The target was the universal stress protein of Archaeoglobus fulgidus.

Target sequence: MVIMAAVDGSEKAERVVNFAIKEAKLRGEKLVLLHCLEPVQGPKIVEEDIKDYKIQSGKEMLSRLCSKAMEEGVECEYILVEKTGNPGKCIIEVADEIKPKIIVIGVRKRSPTGKLLFGSTAQHVILHSEQPVVCVK

Starting nanobody, numbered sequentially rather than by an antibody scheme: QVQLQESGGGLVQPGGSLRLSCIASGRTYLIQAIGWFRQVPGKERTFVSGINWLDGDTYYVNSVKGRFTISRDRAKNTVYLQMNSLKPEDTAVYYCAAGLLPNGYSYWGQGTQVTVSS

Predicted structure:
Amino acid sequence: MVIMAAVDGSEKAERVVNFAIKEAKLRGEKLVLLHCLEPVQGPKIVEEDIKDYKIQSGKEMLSRLCSKAMEEGVECEYILVEKTGNPGKCIIEVADEIKPKIIVIGVRKRSPTGKLLFGSTAQHVILHSEQPVVCVK
Amino acid sequence: QVQLQESGGGLVQPGGSLRLSCIASGRTYLIQAIGWFRQVPGKERTFVSGINWLDGDTYYVNSVKGRFTISRDRAKNTVYLQMNSLKPEDTAVYYCAAGLLPNGYSYWGQGTQVTVSS
């Protein structure tokens, strides 16, 4: 069984990964990092160049984060997915295939209004996951 | 789910060439690697060659390096195995397989026979 952590390339990715490393270490489980690429928008003549840049950038980020897990003694692999949908659907579709023990995602509260606790990605994962979901602030 | 369909097998003489094709369908965006395995009767399947689906990095078992070339066409969801300088020991059923980490190669084609004989 594995623990899956979804990272979005934001500054929050490190907090998500740090929690997931500790959890994987405590359970003696492997860690899988998932990044779902946003679809490329723009003129078709530059689309492949932008896509290649995003793929390479995503691999570098995931490799760096997996190296961090390996330094802590946690076996780590990563998955990079090019998806033409919202990240929440991507996370669920990958979870359906690899069937992780838990899914770790990042969330934040909306600060100025204080009204919304979760963004659309987190809401989708919580509502549709067949696995326990851990939300990291 | 991912479905794989092989083609291109057949009978060739030693020194000959064949090109195998594998077309992927279904949730192909989940594929992390596609590869070829081969099996002779009474033995386990063994790795031959693989390719990273997104960036195209290639891998080969030593016995086929320099003779086999794997390539991909992402637009057609197809992987090719060009097999040159074929030897009788290359005779096997060749299987296309798709990998979803960490589960390794989880999806398999039905296989295509390659026979190298005079």

All structures and binding outcomes here are computed predictions, with no experimental measurements behind them.

## Design 1

The binder received Y29Q in CDR1, D55T in CDR2 and P102T in CDR3. On the target, Y29 had lain against K83 and hydrogen-bonded to E93, D55 had formed a salt bridge with K59, and P102 had grazed E77. Carrying these swaps, the binder was predicted to bind better than the starting sequence, and it became the parent sequence. Q29 met target T84, T55 rested against target I55 and K59, and T102 hydrogen-bonded to target E77 through both backbone and side chain. The bonds to E77 may have helped, but no swap was isolated.

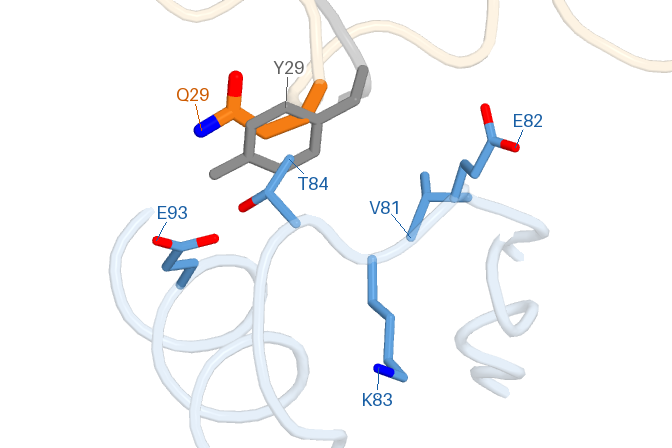
Y29Q near target V81, E82, K83, T84 and E93, with the old side chain gray, the new one orange and target residues blue. The close-ups each come from a single predicted structure, whose polar contacts are dashed; the text follows the consensus of the predictions, so the two can differ.

## Design 2

L101H replaced a CDR3 leucine nestled among target V32, E77, I79 and I98. The variant was predicted to bind far more weakly than the parent sequence and was dropped. It could not be placed reliably, probably because a polar ring suited this largely hydrophobic patch poorly.

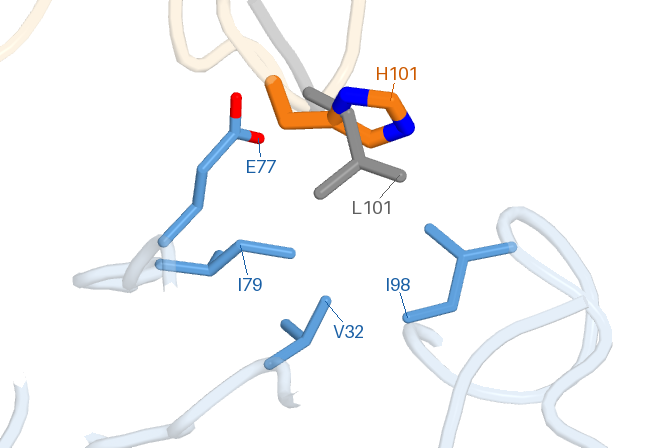
L101H beside target V32, E77, I79 and I98.

## Design 3

Q29Y, T55D, L101V and T102F altered the binder residues touching, respectively, target T84, I55 and K59, the patch around I79, and E77. Once these swaps were made, the modelled grip was far looser, so the parent sequence stayed. No dependable binding mode emerged. Valine may have been too short for the patch, and phenylalanine has no side-chain hydroxyl for E77, but their effects could not be separated.

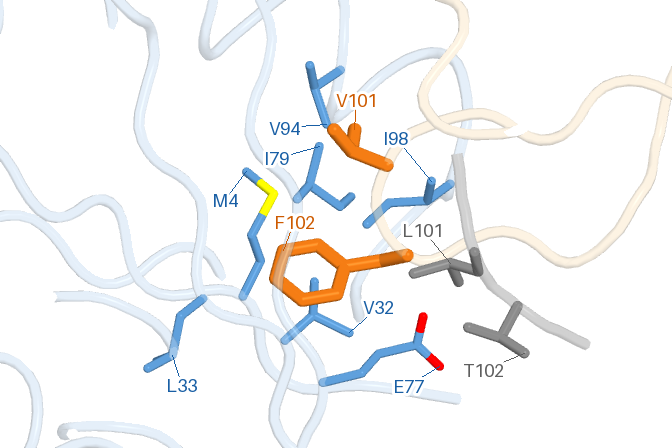
T102F and L101V laid onto the parent's pose, near target V32, E77, I79, V94 and I98.

## Design 4

T55D, L100I and T102P came together. T55 had touched target I55 and K59, L100 in CDR3 had lain against target I79, V94, E97 and I98, and T102 had bonded to target E77. With these swaps, the binder was expected to bind worse than the parent sequence, which was retained. Its placement was uncertain. Proline lacks both an amide hydrogen and a hydroxyl, so losing the bonds to E77 was one possible cause.

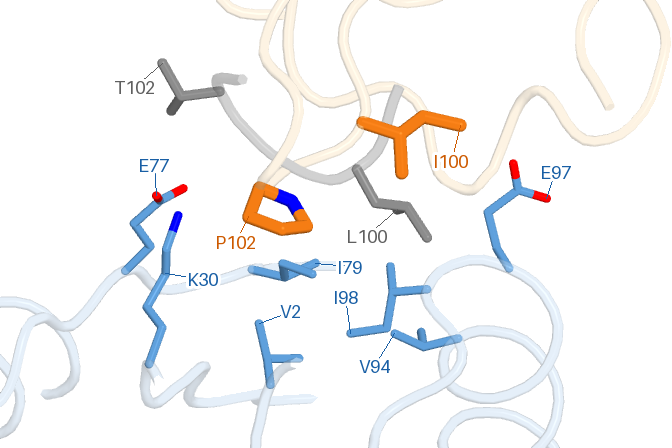
L100I and T102P near target E77, I79, V94, E97 and I98.

## Design 5

L100I and T102P were now combined with Q29H and N103S. Besides the contacts of L100 and T102 just described, Q29 had touched target T84, while N103 in CDR3 had no lasting partner. Against the parent sequence, this variant was predicted to bind tighter, and it took over as parent.

H29 hydrogen-bonded to target E93, I100 lay against target E97 and I98, and binder R27 gained a salt bridge with target D96 while losing one with E93. P102 rested on target E77, to which S103 now bonded through backbone and side chain. Serine may thus have taken over the role of T102, which would help explain the contrast with design 4.

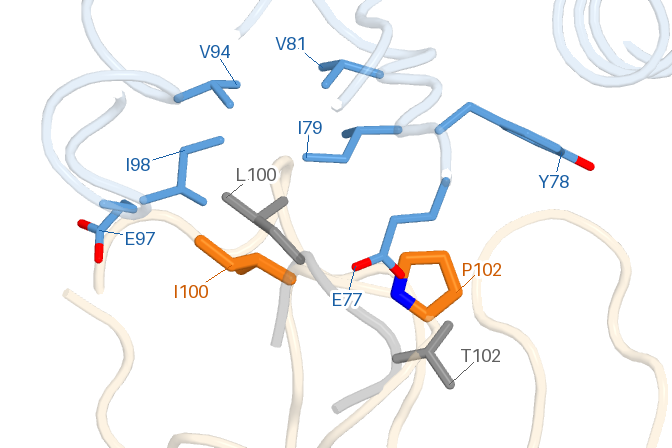
L100I and T102P near target E77, I79, V94, E97 and I98.

## Design 6

L30Y changed a CDR1 leucine touching target V81, E93 and V94, and S103D changed the serine bonded to target E77. After both swaps, the computed grip was far looser than that of the parent sequence, and neither was kept. No reliable pose was found. Aspartate would probably be repelled by E77, and tyrosine may have been too bulky.

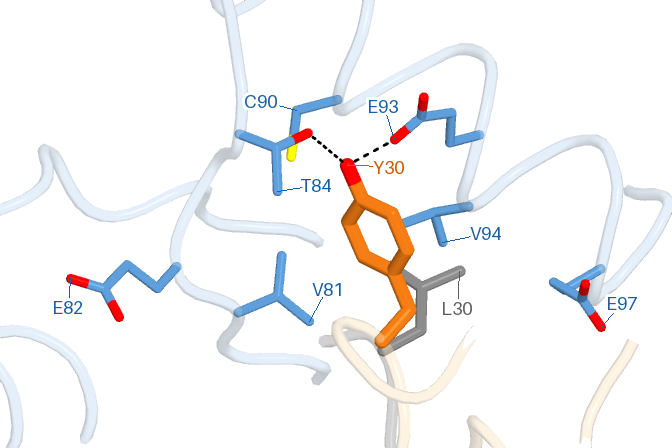
L30Y among target V81, E93, V94 and E97.

## Design 7

D57S replaced a CDR2 residue with no persistent target contact. Carrying it, the binder was predicted to bind like the parent sequence, which remained in place. S57 also stayed clear of the target, suggesting a tolerant position. Binder R74 no longer approached the like-charged target K51, without evident benefit.

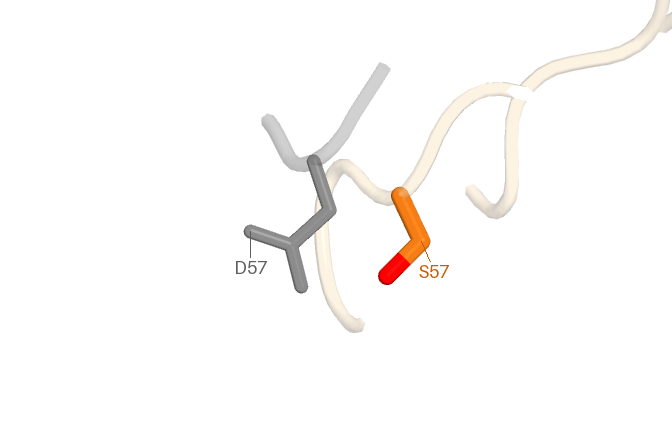
D57S, with no target residue close enough to be drawn.

## Design 8

I100T altered the isoleucine lying against target E97 and I98. This variant was predicted to bind far more weakly than the parent sequence and was discarded. Its position on the target was unresolved. Threonine keeps the branching of isoleucine but is smaller and polar, so this lone swap suggested a need for hydrophobic bulk.

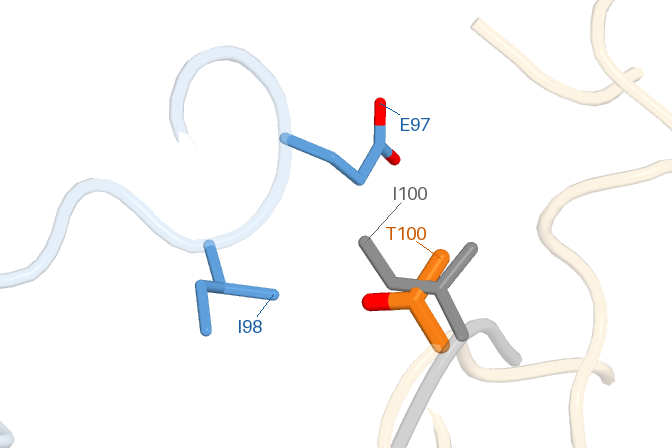
I100T beside target E97 and I98.

## Design 9

The swaps were R27S, H29N, P102Y and Y107A. R27 in CDR1 had formed salt bridges with target D96 and E97, H29 had bonded to target E93, P102 had touched target E77, and Y107 in CDR3 had bonded to target E97. Once they were made, the binder was expected to hold far more loosely, and the parent sequence stood. No trustworthy pose remained. Stripping partners from the acidic target helix was a plausible cause, although no single swap could be blamed.

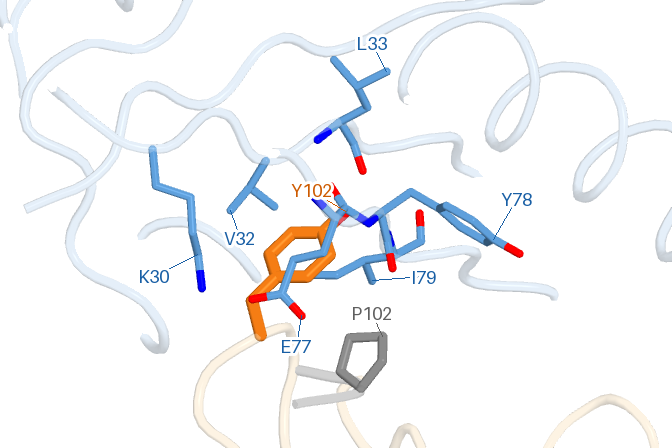
P102Y laid onto the parent's pose, near target K30, V32, E77, Y78 and I79.

## Design 10

Q32N, L54S and T55S were made together. Q32 in CDR1 had touched target I79 and bonded to the backbone of target L80, L54 in CDR2 had lain against target I55 and L80, and T55 had brushed target K59. Carrying them, the binder was predicted to bind far worse than the parent sequence, and they were rejected. The complex was poorly defined. Asparagine may have fallen short of the target strand, and serine would lack the hydrophobic surface of L54.

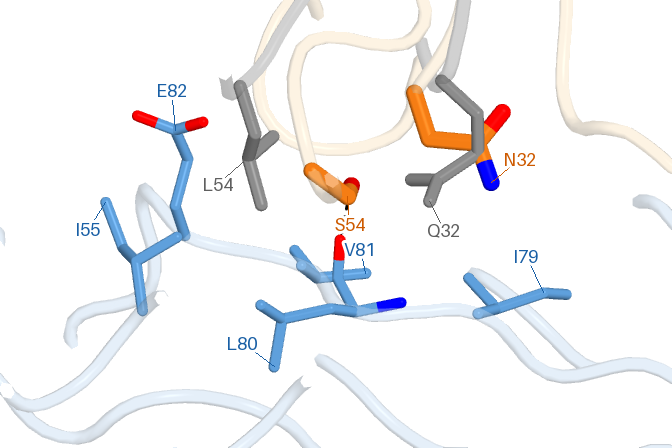
L54S and Q32N near target I55, I79, L80 and V81.

## Design 11

A33V changed a CDR1 residue without a stable target contact, and T55D changed the threonine brushing target K59. The variant was predicted to bind tighter than the parent sequence and replaced it. D55 restored the salt bridge with K59, while V33 remained off the target. Charge pairing was the visible gain, but an indirect effect of valine was possible, and T55D had also appeared in the weaker designs 3 and 4.

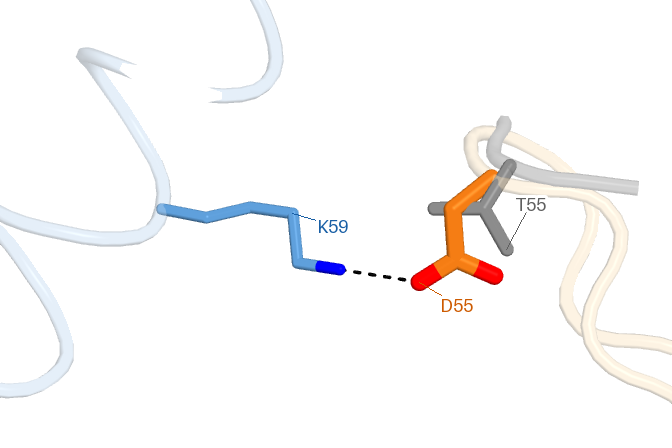
T55D beside target K59.

## Design 12

Q32H, D55G, S103T and Y107P altered the binder residues paired, respectively, with target I79 and L80, K59, K30 and E77, and E97. With these in place, the modelled grip was far looser, leaving the parent sequence unchanged. The binder could not be positioned with confidence. Several polar links were probably disturbed at once, and glycine and proline may also have reshaped the loops.

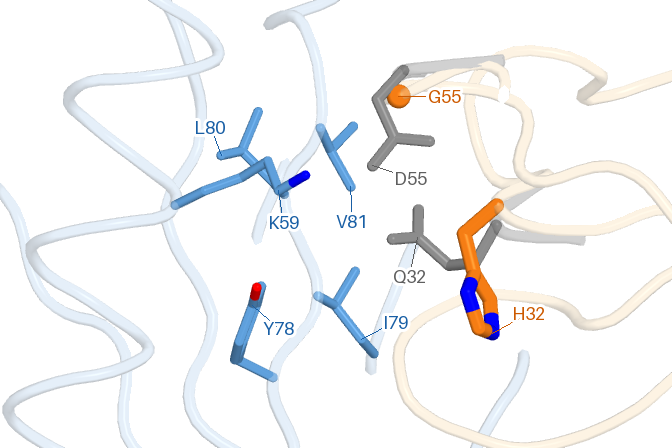
Q32H and D55G laid onto the parent's pose, near target K59, I79 and L80.

## Design 13

L101M and Y107D replaced the leucine among target V32, E77, I79 and I98 and the tyrosine bonded to target E97. Carrying both, the binder was expected to bind worse than the parent sequence, and they were not adopted. M101 touched only target E77, and D107 had no lasting partner. Lost hydrophobic contact and a negative charge near E97 could each have contributed.

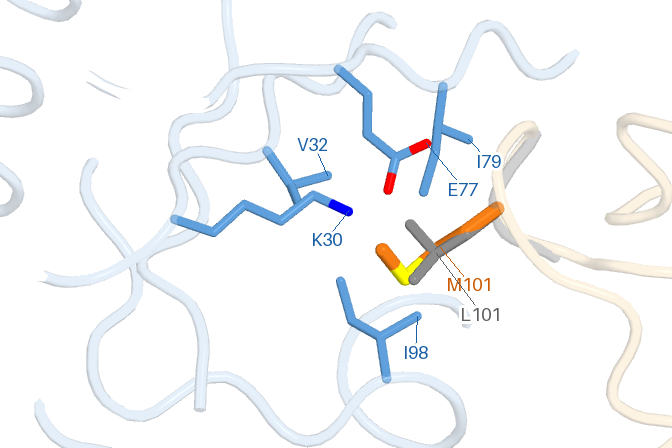
L101M near target K30, V32, E77, I79 and I98.

## Design 14

G104Q changed a CDR3 glycine that made no steady contact with the target. The variant was predicted to bind tighter than the parent sequence and became the new parent. Q104 made no steady contact either, so the interface did not explain the gain. Replacing a flexible glycine may have steadied the loop.

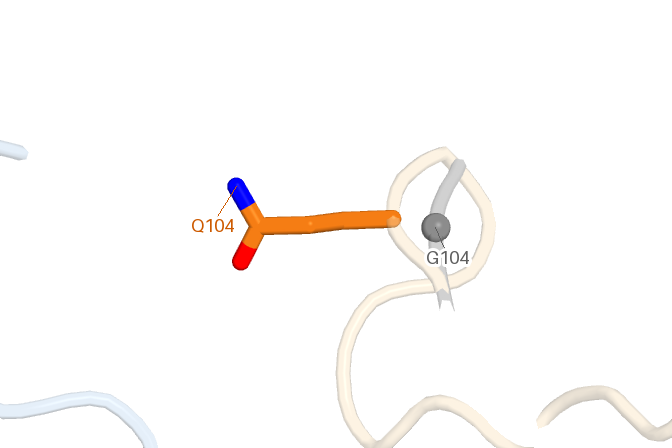
G104Q, with no target residue close enough to be drawn.

## Design 15

L101I and Y107R again changed the leucine in the target's hydrophobic patch and the tyrosine bonded to target E97. Once they were made, the predicted grip was about as tight as that of the parent sequence, which was kept. I101 retained only target I98, and P102 left target E77, but R107 formed a salt bridge with E97 and bonded to its backbone. The charge pair may have offset the reduced packing.

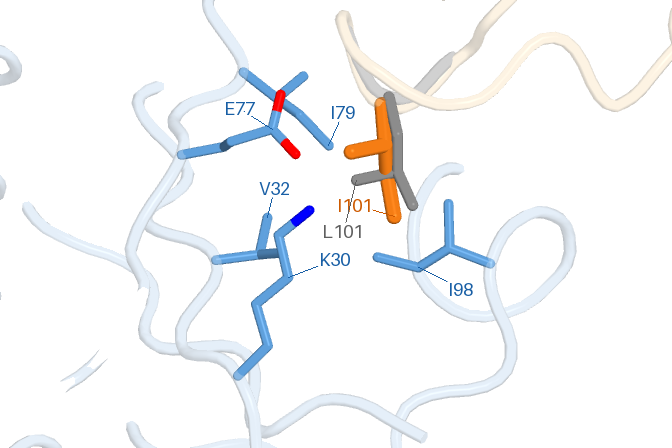
L101I near target K30, V32, E77, I79 and I98.

## Design 16

L30Y and L101T replaced two leucines, the first touching target V81, E93 and V94, the second target V32, E77, I79 and I98. Carrying them, the binder was predicted to bind far worse than the parent sequence, and both were dropped. Y30 kept the old contacts and bonded to target E93, while H29 lost its own bond there. T101 bonded to target E77 but left the hydrophobic residues. The new hydrogen bonds apparently could not make up for these losses.

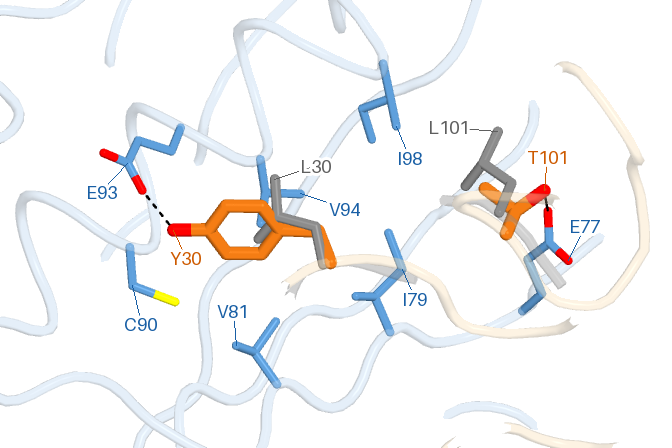
L30Y and L101T near target E77, I79, V81, E93, V94 and I98.

## Design 17

D57S, at a position without a lasting target contact, accompanied Y107H, which replaced the tyrosine bonded to target E97. The variant and the parent sequence were predicted to bind about equally, so the parent stayed. S57 remained unengaged, H107 only grazed E97, and binder R74 gained a salt bridge with target E48. Since D57S alone had been neutral, the tyrosine's hydrogen bond was probably dispensable.

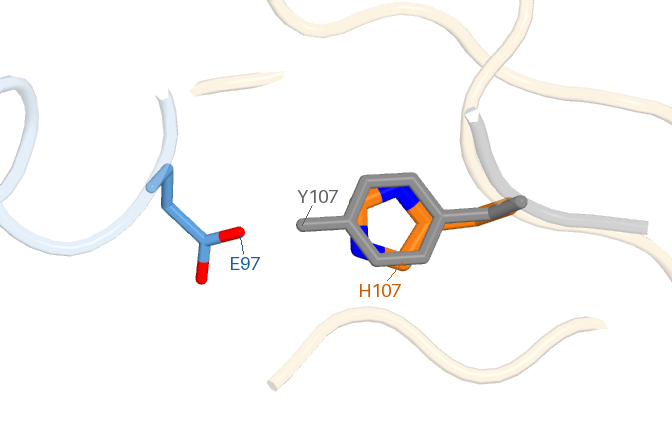
Y107H beside target E97.

## What the predictions favored

Design 14 was the best overall and was predicted to bind far better than the starting nanobody, from which it differed by Y29H, A33V, L100I, N103S and G104Q.

Final sequence: QVQLQESGGGLVQPGGSLRLSCIASGRTHLIQVIGWFRQVPGKERTFVSGINWLDGDTYYVNSVKGRFTISRDRAKNTVYLQMNSLKPEDTAVYYCAAGILPSQYSYWGQGTQVTVSS

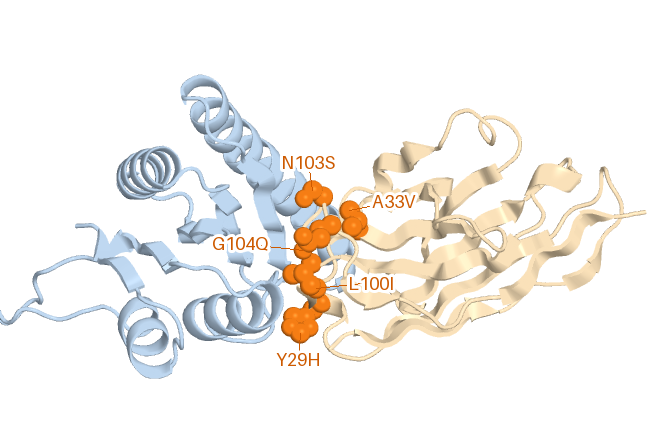
The final complex, with the target pale blue, the binder pale orange and side chains that differ from the start as orange spheres.

The predictions favored hydrophobic CDR3 side chains between the target's strands and helix: leucine at binder position 101 against target V32, I79 and I98, and isoleucine or leucine at 100 against target E97 and I98. Polar swaps at these positions gave the clearest single-residue losses. Binder L30 covered target V81 and V94, and L54 covered target I55 and L80, although neither was varied alone.

Around this core, the favored designs offered hydrogen-bond donors and complementary charges. Binder R27, H29 and Y107 met the target's acidic E93, D96 and E97, a small hydroxyl residue at 102 or 103 served target E77, and Q32 reached the backbone of target L80. Binder D55 paired with target K59, and framework R74 with target E82. Position 57 tolerated serine, 107 appeared to accept histidine or arginine, and 104 did better with glutamine than glycine.

The predictions argued against polar residues at binder positions 100 and 101 and, less certainly because those swaps came in groups, against acids facing target E77 or E97, aromatic rings at binder positions 30 or 102, and shorter side chains at 27, 32 or 54.